# Mutating a nanobody against a PqqD family protein

The target is a PqqD family protein from a Methanophagales archaeon.

Target sequence: MAEVINKKGELAKNQDGTVVLVNEKEQAFQADEPIIAIWQMCDGTRTKEDISTIVIEQTSMTTEDAEKLVSDIIGKLKEVELVT

Starting nanobody, numbered sequentially along the chain: QVQLQESGGGLVQAGGSLRLSCAASGSIFGILSTGWYRQAPGKEREFVAAILFNGVTFYADSVKGRFTISRDNAKNTVYLQMNSLKPEDTAVYYCAVSKFSGAFEYYWGQGTQVTVSS

The predicted pose of the binder on its target:
């Protein structure tokens, strides 16, 4: 079954002004802007497939590339408890 | 193979405005973000602003409210509108692109000089 993805944590800034994602255990992870964009799309209403469709529409990348990108980023976000 | 052409730099008096352009050409599908960075002599390159594929924008605190990043997809061009310029904005401004095509790729422009006189 395809599950919707719920982001956890918050977007924050370190003392040096760099942007980080902070999980509920207060662990901070520096993230590139594409990772932040996909994390923000995980609003509890979208599956990985839904997110991939948006990426294709907005970047014109191939379906194969979009699915790999989204799957890789969601996998990393799950590992660090920034999505459920 | 993304080529980035920056333009719009120059000399301007404090309080003035400039608009920088970053035109992308070549293998431009898969661009995830376009951003502006700047480097003053003797200083480290610092982030200024970015616009993501989904339209979300980010700004350094030092430029919020004065600078606006925008994108014209028909021209594959990202703009940085710089208002209320200060001498401390003097720097070489670089356009940078992140792209995904099997792997992440990063491209930089040659830079354009912005000089703000008092």
């Amino acid at each position: 079954m395809a599950e919707v993805i719920n982001k956890k944590g918050e977007l924050a800034k370190n003392q040096d002004g760099t942007v980080v994602l902070v999980n509920e255990k207060e662990q901070a992870f520096q993230a590139d802007e594409p990772i932040i964009a996909i994390w923000q799309m995980c609003d509890g209403t979208r599956t990985k497939e839904d997110i991939s469709t948006i990426v294709i529409e907005q970047t014109s990348m191939t379906t194969e590339d979009a699915e790999k990108l989204v799957s890789d980023i969601i996998g990393k976000l799950k590992e660090v408890e920034l999505v459920t | 193979q993304v080529q980035l052409q920056e333009s719009g730099g120059g000399l301007v008096q404090a309080g003035g405005s400039l608009r920088l352009s970053c035109a992308a050409s070549g293998s431009i599908f898969g661009i995830l973000s376009t951003g502006w960075y700047r480097q003053a002599p003797g200083k480290e390159r610092e982030f200024v602003a970015a616009i993501l594929f989904n339209g979300v924008t980010f700004y350094a605190d030092s430029v919020k409210g004065r600078f606006t990043i925008s994108r014209d997809n028909a021209k594959n061009t990202v703009y940085l509108q710089m208002n209320s310029l200060k001498p401390e904005d003097t720097a070489v401004y670089y356009c940078a692109v992140s792209k995904f095509s099997g792997a992440f790729e990063y491209y930089w422009g040659q830079g354009t000089q912005v000089t703000v006189s008092s």

The structures here are predictions, and every binding outcome is inferred from them, not measured.

Design 1. The pair p.Ile31Phe/p.Phe104Tyr is strongly disfavored by the calculation relative to the starting nanobody. Originally, Ile31 in CDR1 only grazes the target's Thr59, while Phe104 in CDR3 rests against the target's Leu69. The mutant has no reliable docked arrangement. Extra bulk at position 31 or a hydroxyl beside a nonpolar leucine could be responsible, and neither mutation is kept.

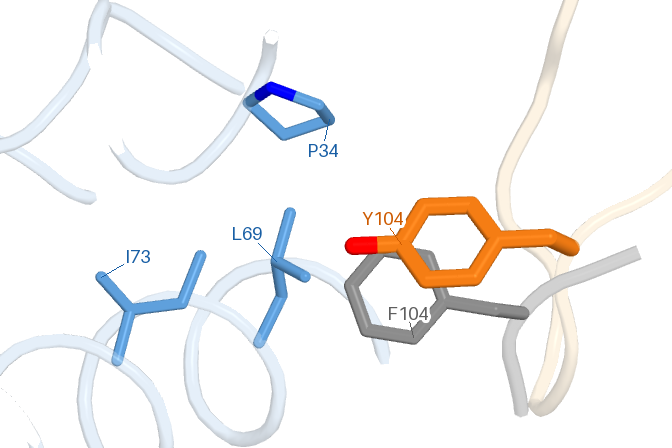
The p.Phe104Tyr site near target Pro34, Leu69 and Ile73, with the old side chain in gray, the new one in orange and target residues in blue. Dashes in these pictures mark polar contacts in a single prediction; some don't hold up in repeat predictions, and the text doesn't count them.

Design 2. With p.Leu52Asp, predicted binding is greatly reduced. Leu52 in CDR2 lies against Glu33 and Ala37 of the target, and with aspartate there the nanobody cannot be placed with confidence. The mutation removes nonpolar surface and probably brings a negative charge up to Glu33, which is itself negative. The starting nanobody remains the current lead.

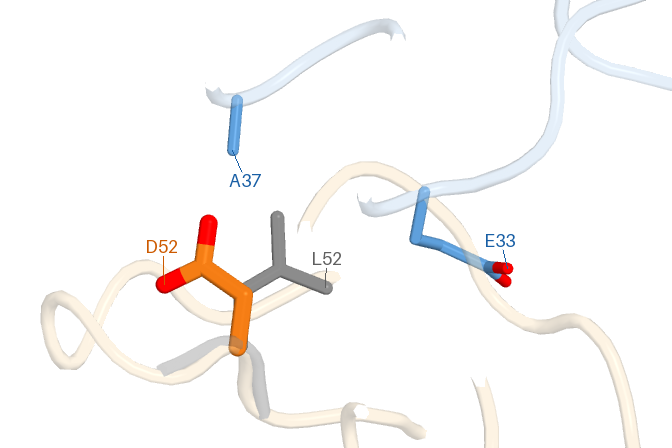
The p.Leu52Asp variant overlaid on the earlier pose, beside target Glu33 and Ala37.

Design 3. Combining p.Ala50Arg/p.Phe53Tyr gives a design expected to be a much weaker binder. In the current lead's CDR2, Ala50 just reaches the target's Glu33, and Phe53 nestles among the target's Ala37, Met41, Val55, Gln58 and Thr59. Arginine might seem a natural partner for Glu33, but no dependable complex emerges. Either it is too large for the space, or the tyrosine hydroxyl may sit poorly in a largely nonpolar patch. Both are dropped.

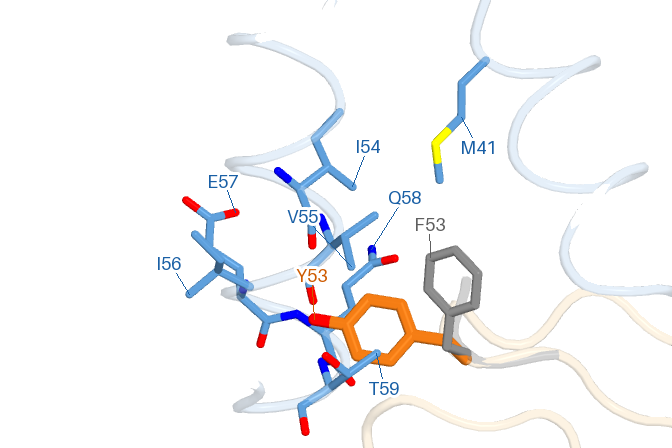
The p.Phe53Tyr site overlaid on the earlier pose, with target Met41 and the stretch from Ile54 to Thr59.

Design 4. The mutations p.Gly30Tyr/p.Tyr106Gln come out far behind in the prediction and are discarded. Gly30 in CDR1 makes a backbone-to-backbone hydrogen bond with the target's Thr59, whereas Tyr106 in CDR3 has no consistent contact. The mutant's position on the target is uncertain. Glycine allows close approaches and backbone angles that tyrosine may not, although Tyr106 could also matter by supporting its own loop.

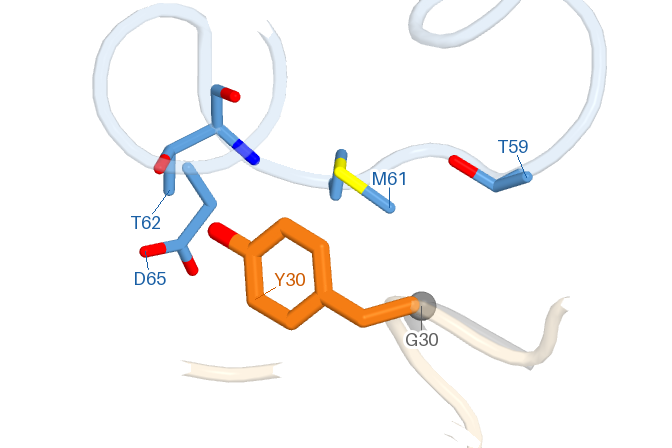
The p.Gly30Tyr site overlaid on the earlier pose, near target Thr59, Met61, Thr62 and Asp65.

Design 5. Together, p.Asn54Met/p.Phe100Val are predicted to impair binding severely. Asn54 in CDR2 touches the target's Met41, and Phe100 in CDR3 spreads across the target's Met61, Asp65, Lys68 and Leu69. The calculation no longer settles on a binding mode. Valine is probably too small to cover what the ring covers, but the methionine may share the blame. The current lead stands.

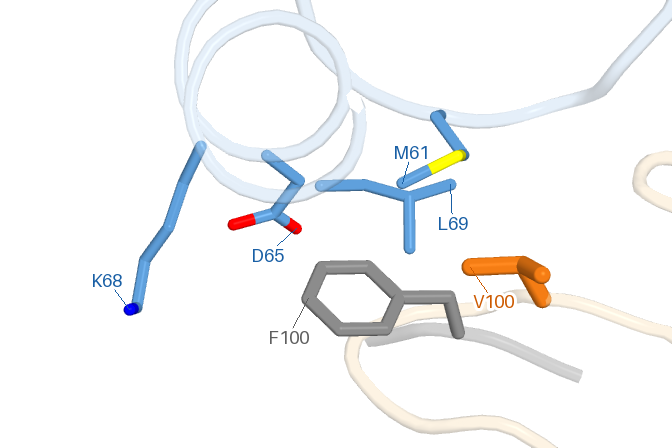
The p.Phe100Val site with target Met61, Asp65, Lys68 and Leu69.

Design 6. On its own, p.Leu52Asn is heavily disfavored by the calculation and is set aside. Like aspartate, asparagine leaves no trustworthy complex in place of the leucine's contacts with target Glu33 and Ala37. Because asparagine is neutral, charge repulsion cannot explain both results. The simpler inference is that position 52 needs a nonpolar side chain.

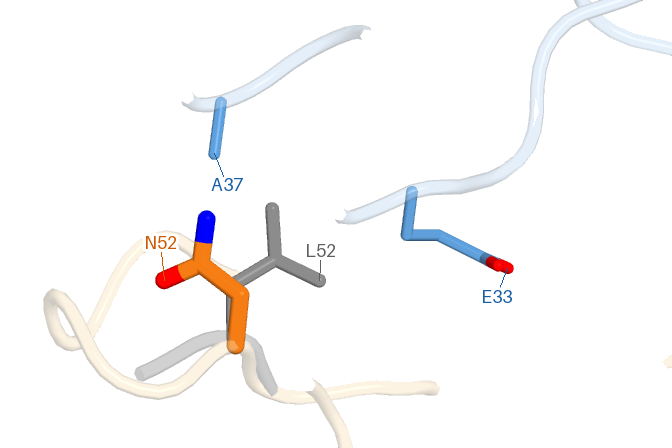
The p.Leu52Asn variant overlaid on the earlier pose, next to target Glu33 and Ala37.

Design 7. The mutation p.Leu32Asp is expected to make a weaker binder. Leu32 in CDR1 contacts the target's Pro34 and Leu69, and the aspartate variant docks without confidence. Neither target side chain can offer a carboxylate a hydrogen bond, so burying it would probably cost its hydration for little return. Leucine stays.

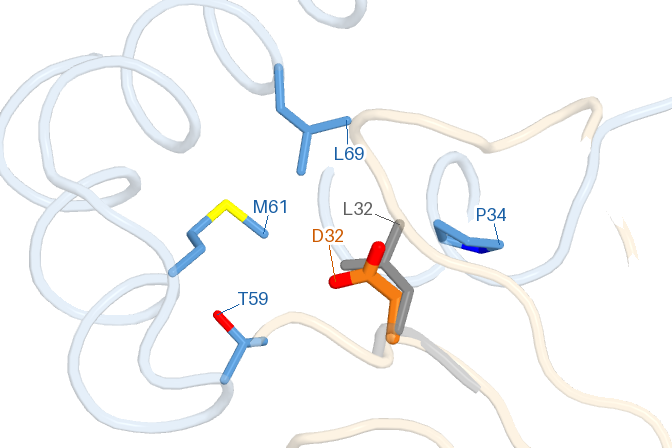
The p.Leu32Asp variant overlaid on the earlier pose, among target Pro34, Thr59, Met61 and Leu69.

Design 8. For p.Leu32Phe/p.Phe58Gln, predicted binding is sharply reduced. The mutations replace the leucine against target Pro34 and Leu69 and a CDR2 ring against target Glu33, and the resulting complex is poorly defined. Phenylalanine keeps position 32 nonpolar but may crowd it, while glutamine makes position 58 polar. Their effects cannot be separated, and the starting nanobody is still the current lead.

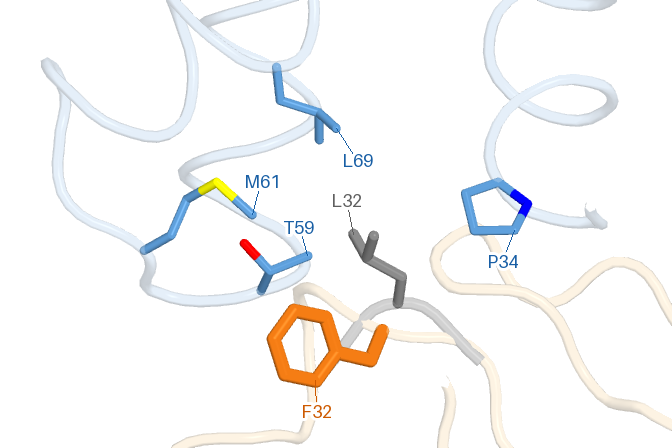
The p.Leu32Phe site overlaid on the earlier pose, with target Pro34, Thr59, Met61 and Leu69.

Design 9. The pair p.Ser33Lys/p.Phe100Tyr comes out far ahead in the prediction. Ser33 in CDR1 only brushes the target's Glu33, whereas the longer, positive lysine forms a salt bridge with it. Tyr100 keeps the ring's contacts with target Met61, Asp65 and Leu69, though not Lys68. Elsewhere, the nanobody's Phe53 gains contact with target Pro34, and its framework Asp61 loses a salt bridge to target Lys13. The new charge pair is a plausible source of the gain, but neither mutation is tested alone. This design becomes the current lead.

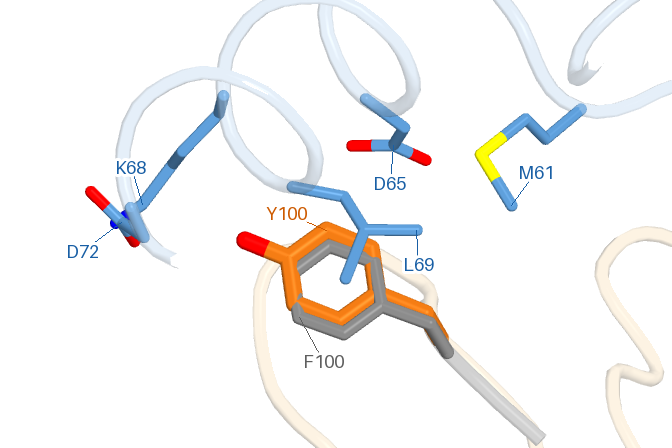
The p.Phe100Tyr site with target Met61, Asp65, Lys68, Leu69 and Asp72.

Design 10. Adding p.Phe29Thr/p.Gly102Ile is predicted to impair binding. Threonine at position 29 in CDR1 still touches the target's Ser60, as phenylalanine does. In CDR3, however, Gly102's backbone hydrogen bond to the target's Asp65 gives way to glancing contacts between isoleucine and target Asp65 and Lys68. The branched side chain may hold the loop away, although the smaller residue at 29 could also contribute. Design 9 remains the current lead.

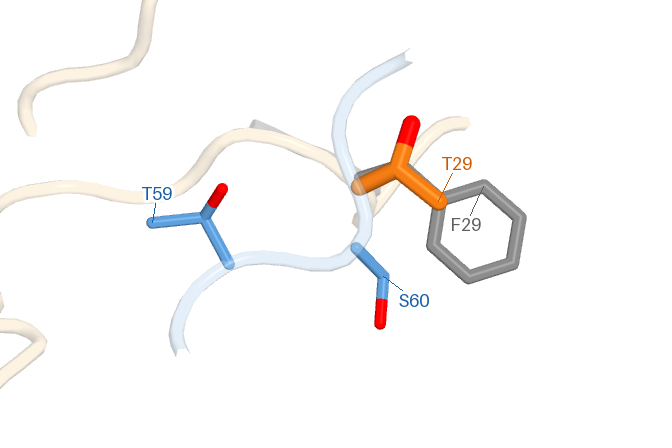
The p.Phe29Thr site beside target Thr59 and Ser60.

Design 11. The calculation strongly disfavors p.Leu52Ile/p.Phe53Asp, and neither is retained. In the current lead, Leu52 meets target Glu33, and Phe53 contacts target Pro34, Ala37, Met41, Gln58 and Thr59. The mutant finds no convincing placement. Exchanging a broadly packed ring for a small charged group is the likelier cause, so this says little about isoleucine.

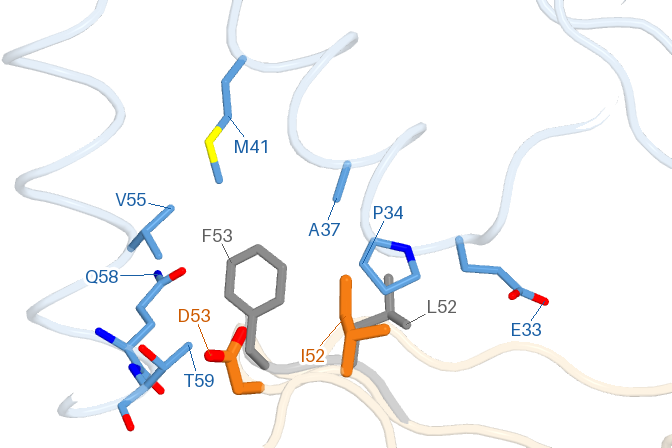
The p.Leu52Ile/p.Phe53Asp variant overlaid on the earlier pose, with target Glu33, Pro34, Ala37, Met41, Val55, Gln58 and Thr59.

Design 12. With p.Phe53Gln alone, the nanobody is expected to be a far weaker binder. The ring's packing from target Pro34 to Thr59 is replaced by no well-defined interface. This result isolates position 53, and suggests that a flexible, polar side chain cannot stand in for a flat, nonpolar one even when it is uncharged. Phe53 is kept.

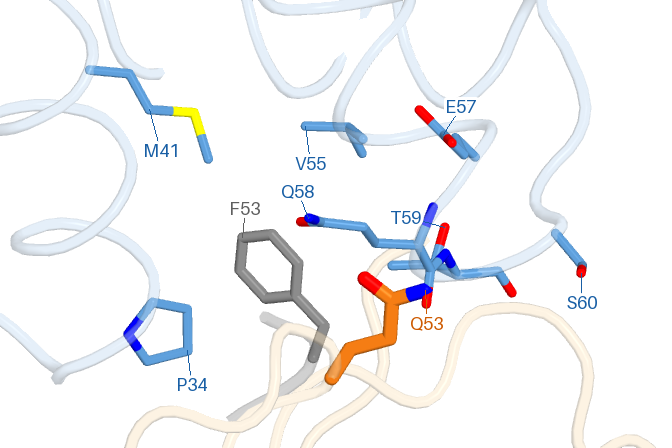
The p.Phe53Gln variant overlaid on the earlier pose, near target Pro34, Met41, Val55 and Glu57 to Ser60.

Design 13. Predicted binding is improved by p.Phe58Leu/p.Tyr59Asp, both in CDR2. Leu58 lies against the target's Glu33 just as phenylalanine does, so a ring appears unnecessary there. Position 59 has no lasting target contact before or after. The nanobody's framework Lys64 is no longer close to the target's Lys13, which may relieve some repulsion, but the contacts do not show which mutation helps. Both enter the new current lead.

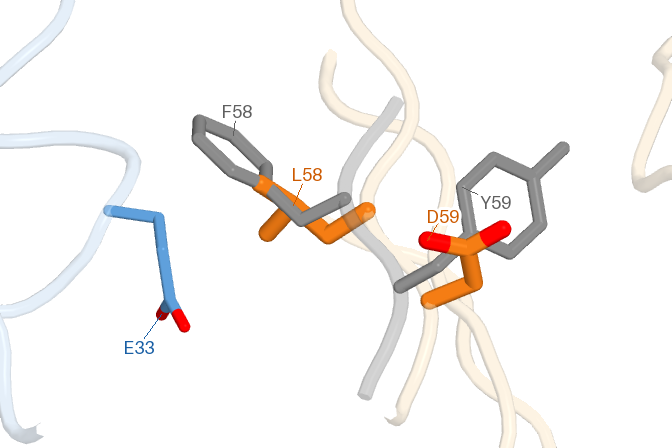
The p.Phe58Leu/p.Tyr59Asp mutations, shown with target Glu33.

Design 14. The single mutation p.Leu52Val is favored by the calculation. Valine preserves the contact with target Glu33. Around it, the nanobody's Lys33 now packs against Glu33 and adds a salt bridge to target Asp32, while Phe53 regains contact with target Val55. A shorter side chain that is still nonpolar, unlike aspartate or asparagine, may let these neighbors settle closer. This is now the current lead.

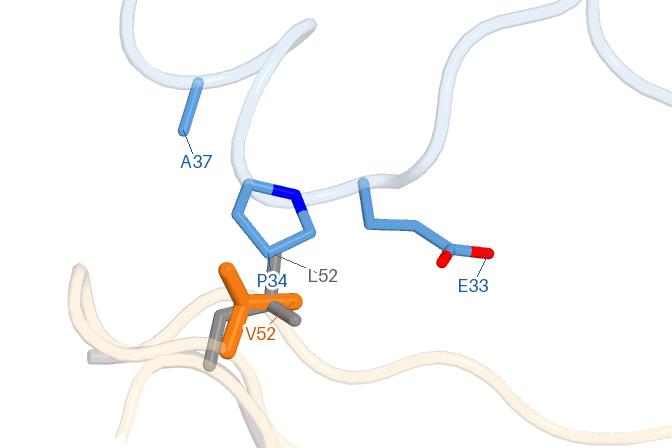
The p.Leu52Val site with target Glu33, Pro34 and Ala37.

Design 15. The pair p.Asn54Thr/p.Leu58Asn comes out far behind in the prediction. Position 54 stays marginal, trading light contacts with target Ala37 and Gln58 for light contacts with Ala37 and Met41. The clearer change is at 58, where leucine packs against target Glu33 but asparagine scarcely reaches it. A need for nonpolar bulk here would also fit the glutamine in design 8, though both results involve a second mutation. The current lead is unchanged.

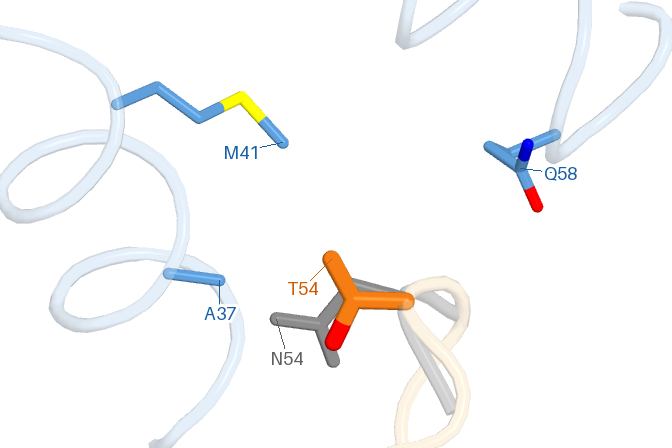
The p.Asn54Thr site near target Ala37, Met41 and Gln58.

Design 16. With p.Val52Leu/p.Tyr100Leu, predicted binding is greatly reduced. In the current lead, Val52 meets target Glu33 and Tyr100 covers target Met61, Asp65 and Leu69, but the mutant yields no credible complex. Restoring Leu52 simply recreates design 13, which does dock, so the further loss points to Leu100. As with valine in design 5, an aliphatic side chain seems unable to replace the ring. Neither mutation is kept.

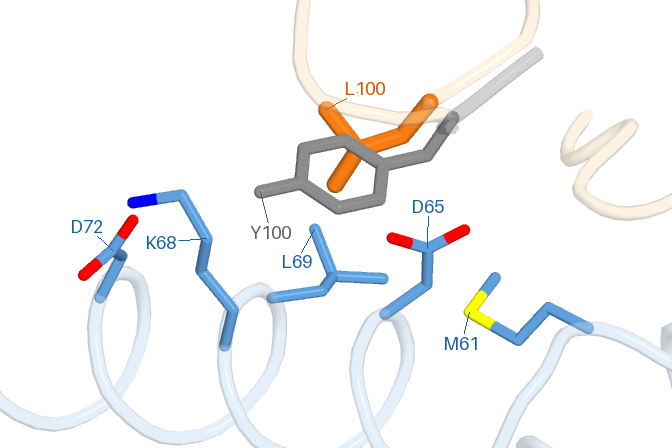
The p.Tyr100Leu site overlaid on the earlier pose, with target Met61, Asp65, Lys68, Leu69 and Asp72.

The best overall is design 14, which carries p.Ser33Lys/p.Leu52Val/p.Phe58Leu/p.Tyr59Asp/p.Phe100Tyr. It has a confidently predicted interface and is expected to be a much stronger binder than the starting nanobody.

Final sequence: QVQLQESGGGLVQAGGSLRLSCAASGSIFGILKTGWYRQAPGKEREFVAAIVFNGVTLDADSVKGRFTISRDNAKNTVYLQMNSLKPEDTAVYYCAVSKYSGAFEYYWGQGTQVTVSS

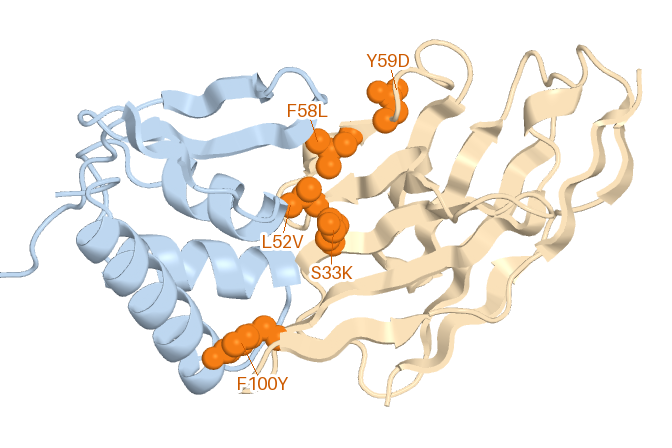
The whole final complex, with the target in pale blue, the nanobody in pale orange and side chains that differ from the start as orange spheres.

Against this largely helical site, the predictions favor two aromatic anchors on the nanobody. One is phenylalanine at 53, in the patch formed by target Pro34, Ala37, Met41, Val55, Gln58 and Thr59. The other is tyrosine or phenylalanine at 100, over target Met61, Asp65 and Leu69. They also favor lysine at nanobody position 33, paired with the target's Asp32 and Glu33, and modest nonpolar side chains nearby: valine at 52 and leucine at 58 against target Glu33, and leucine at 32 against target Pro34.

The favored designs all retain Gly30 and Gly102, whose backbones hydrogen-bond to target Thr59 and Asp65, along with Phe29 on target Ser60 and Phe104 on target Leu69, although these are only ever mutated in pairs. The predictions argue most clearly against polar or acidic residues at nanobody positions 52 and 53, aspartate at 32 and loss of the ring at 100. More tentatively, they disfavor polar residues at 58 and bulky replacements for either glycine.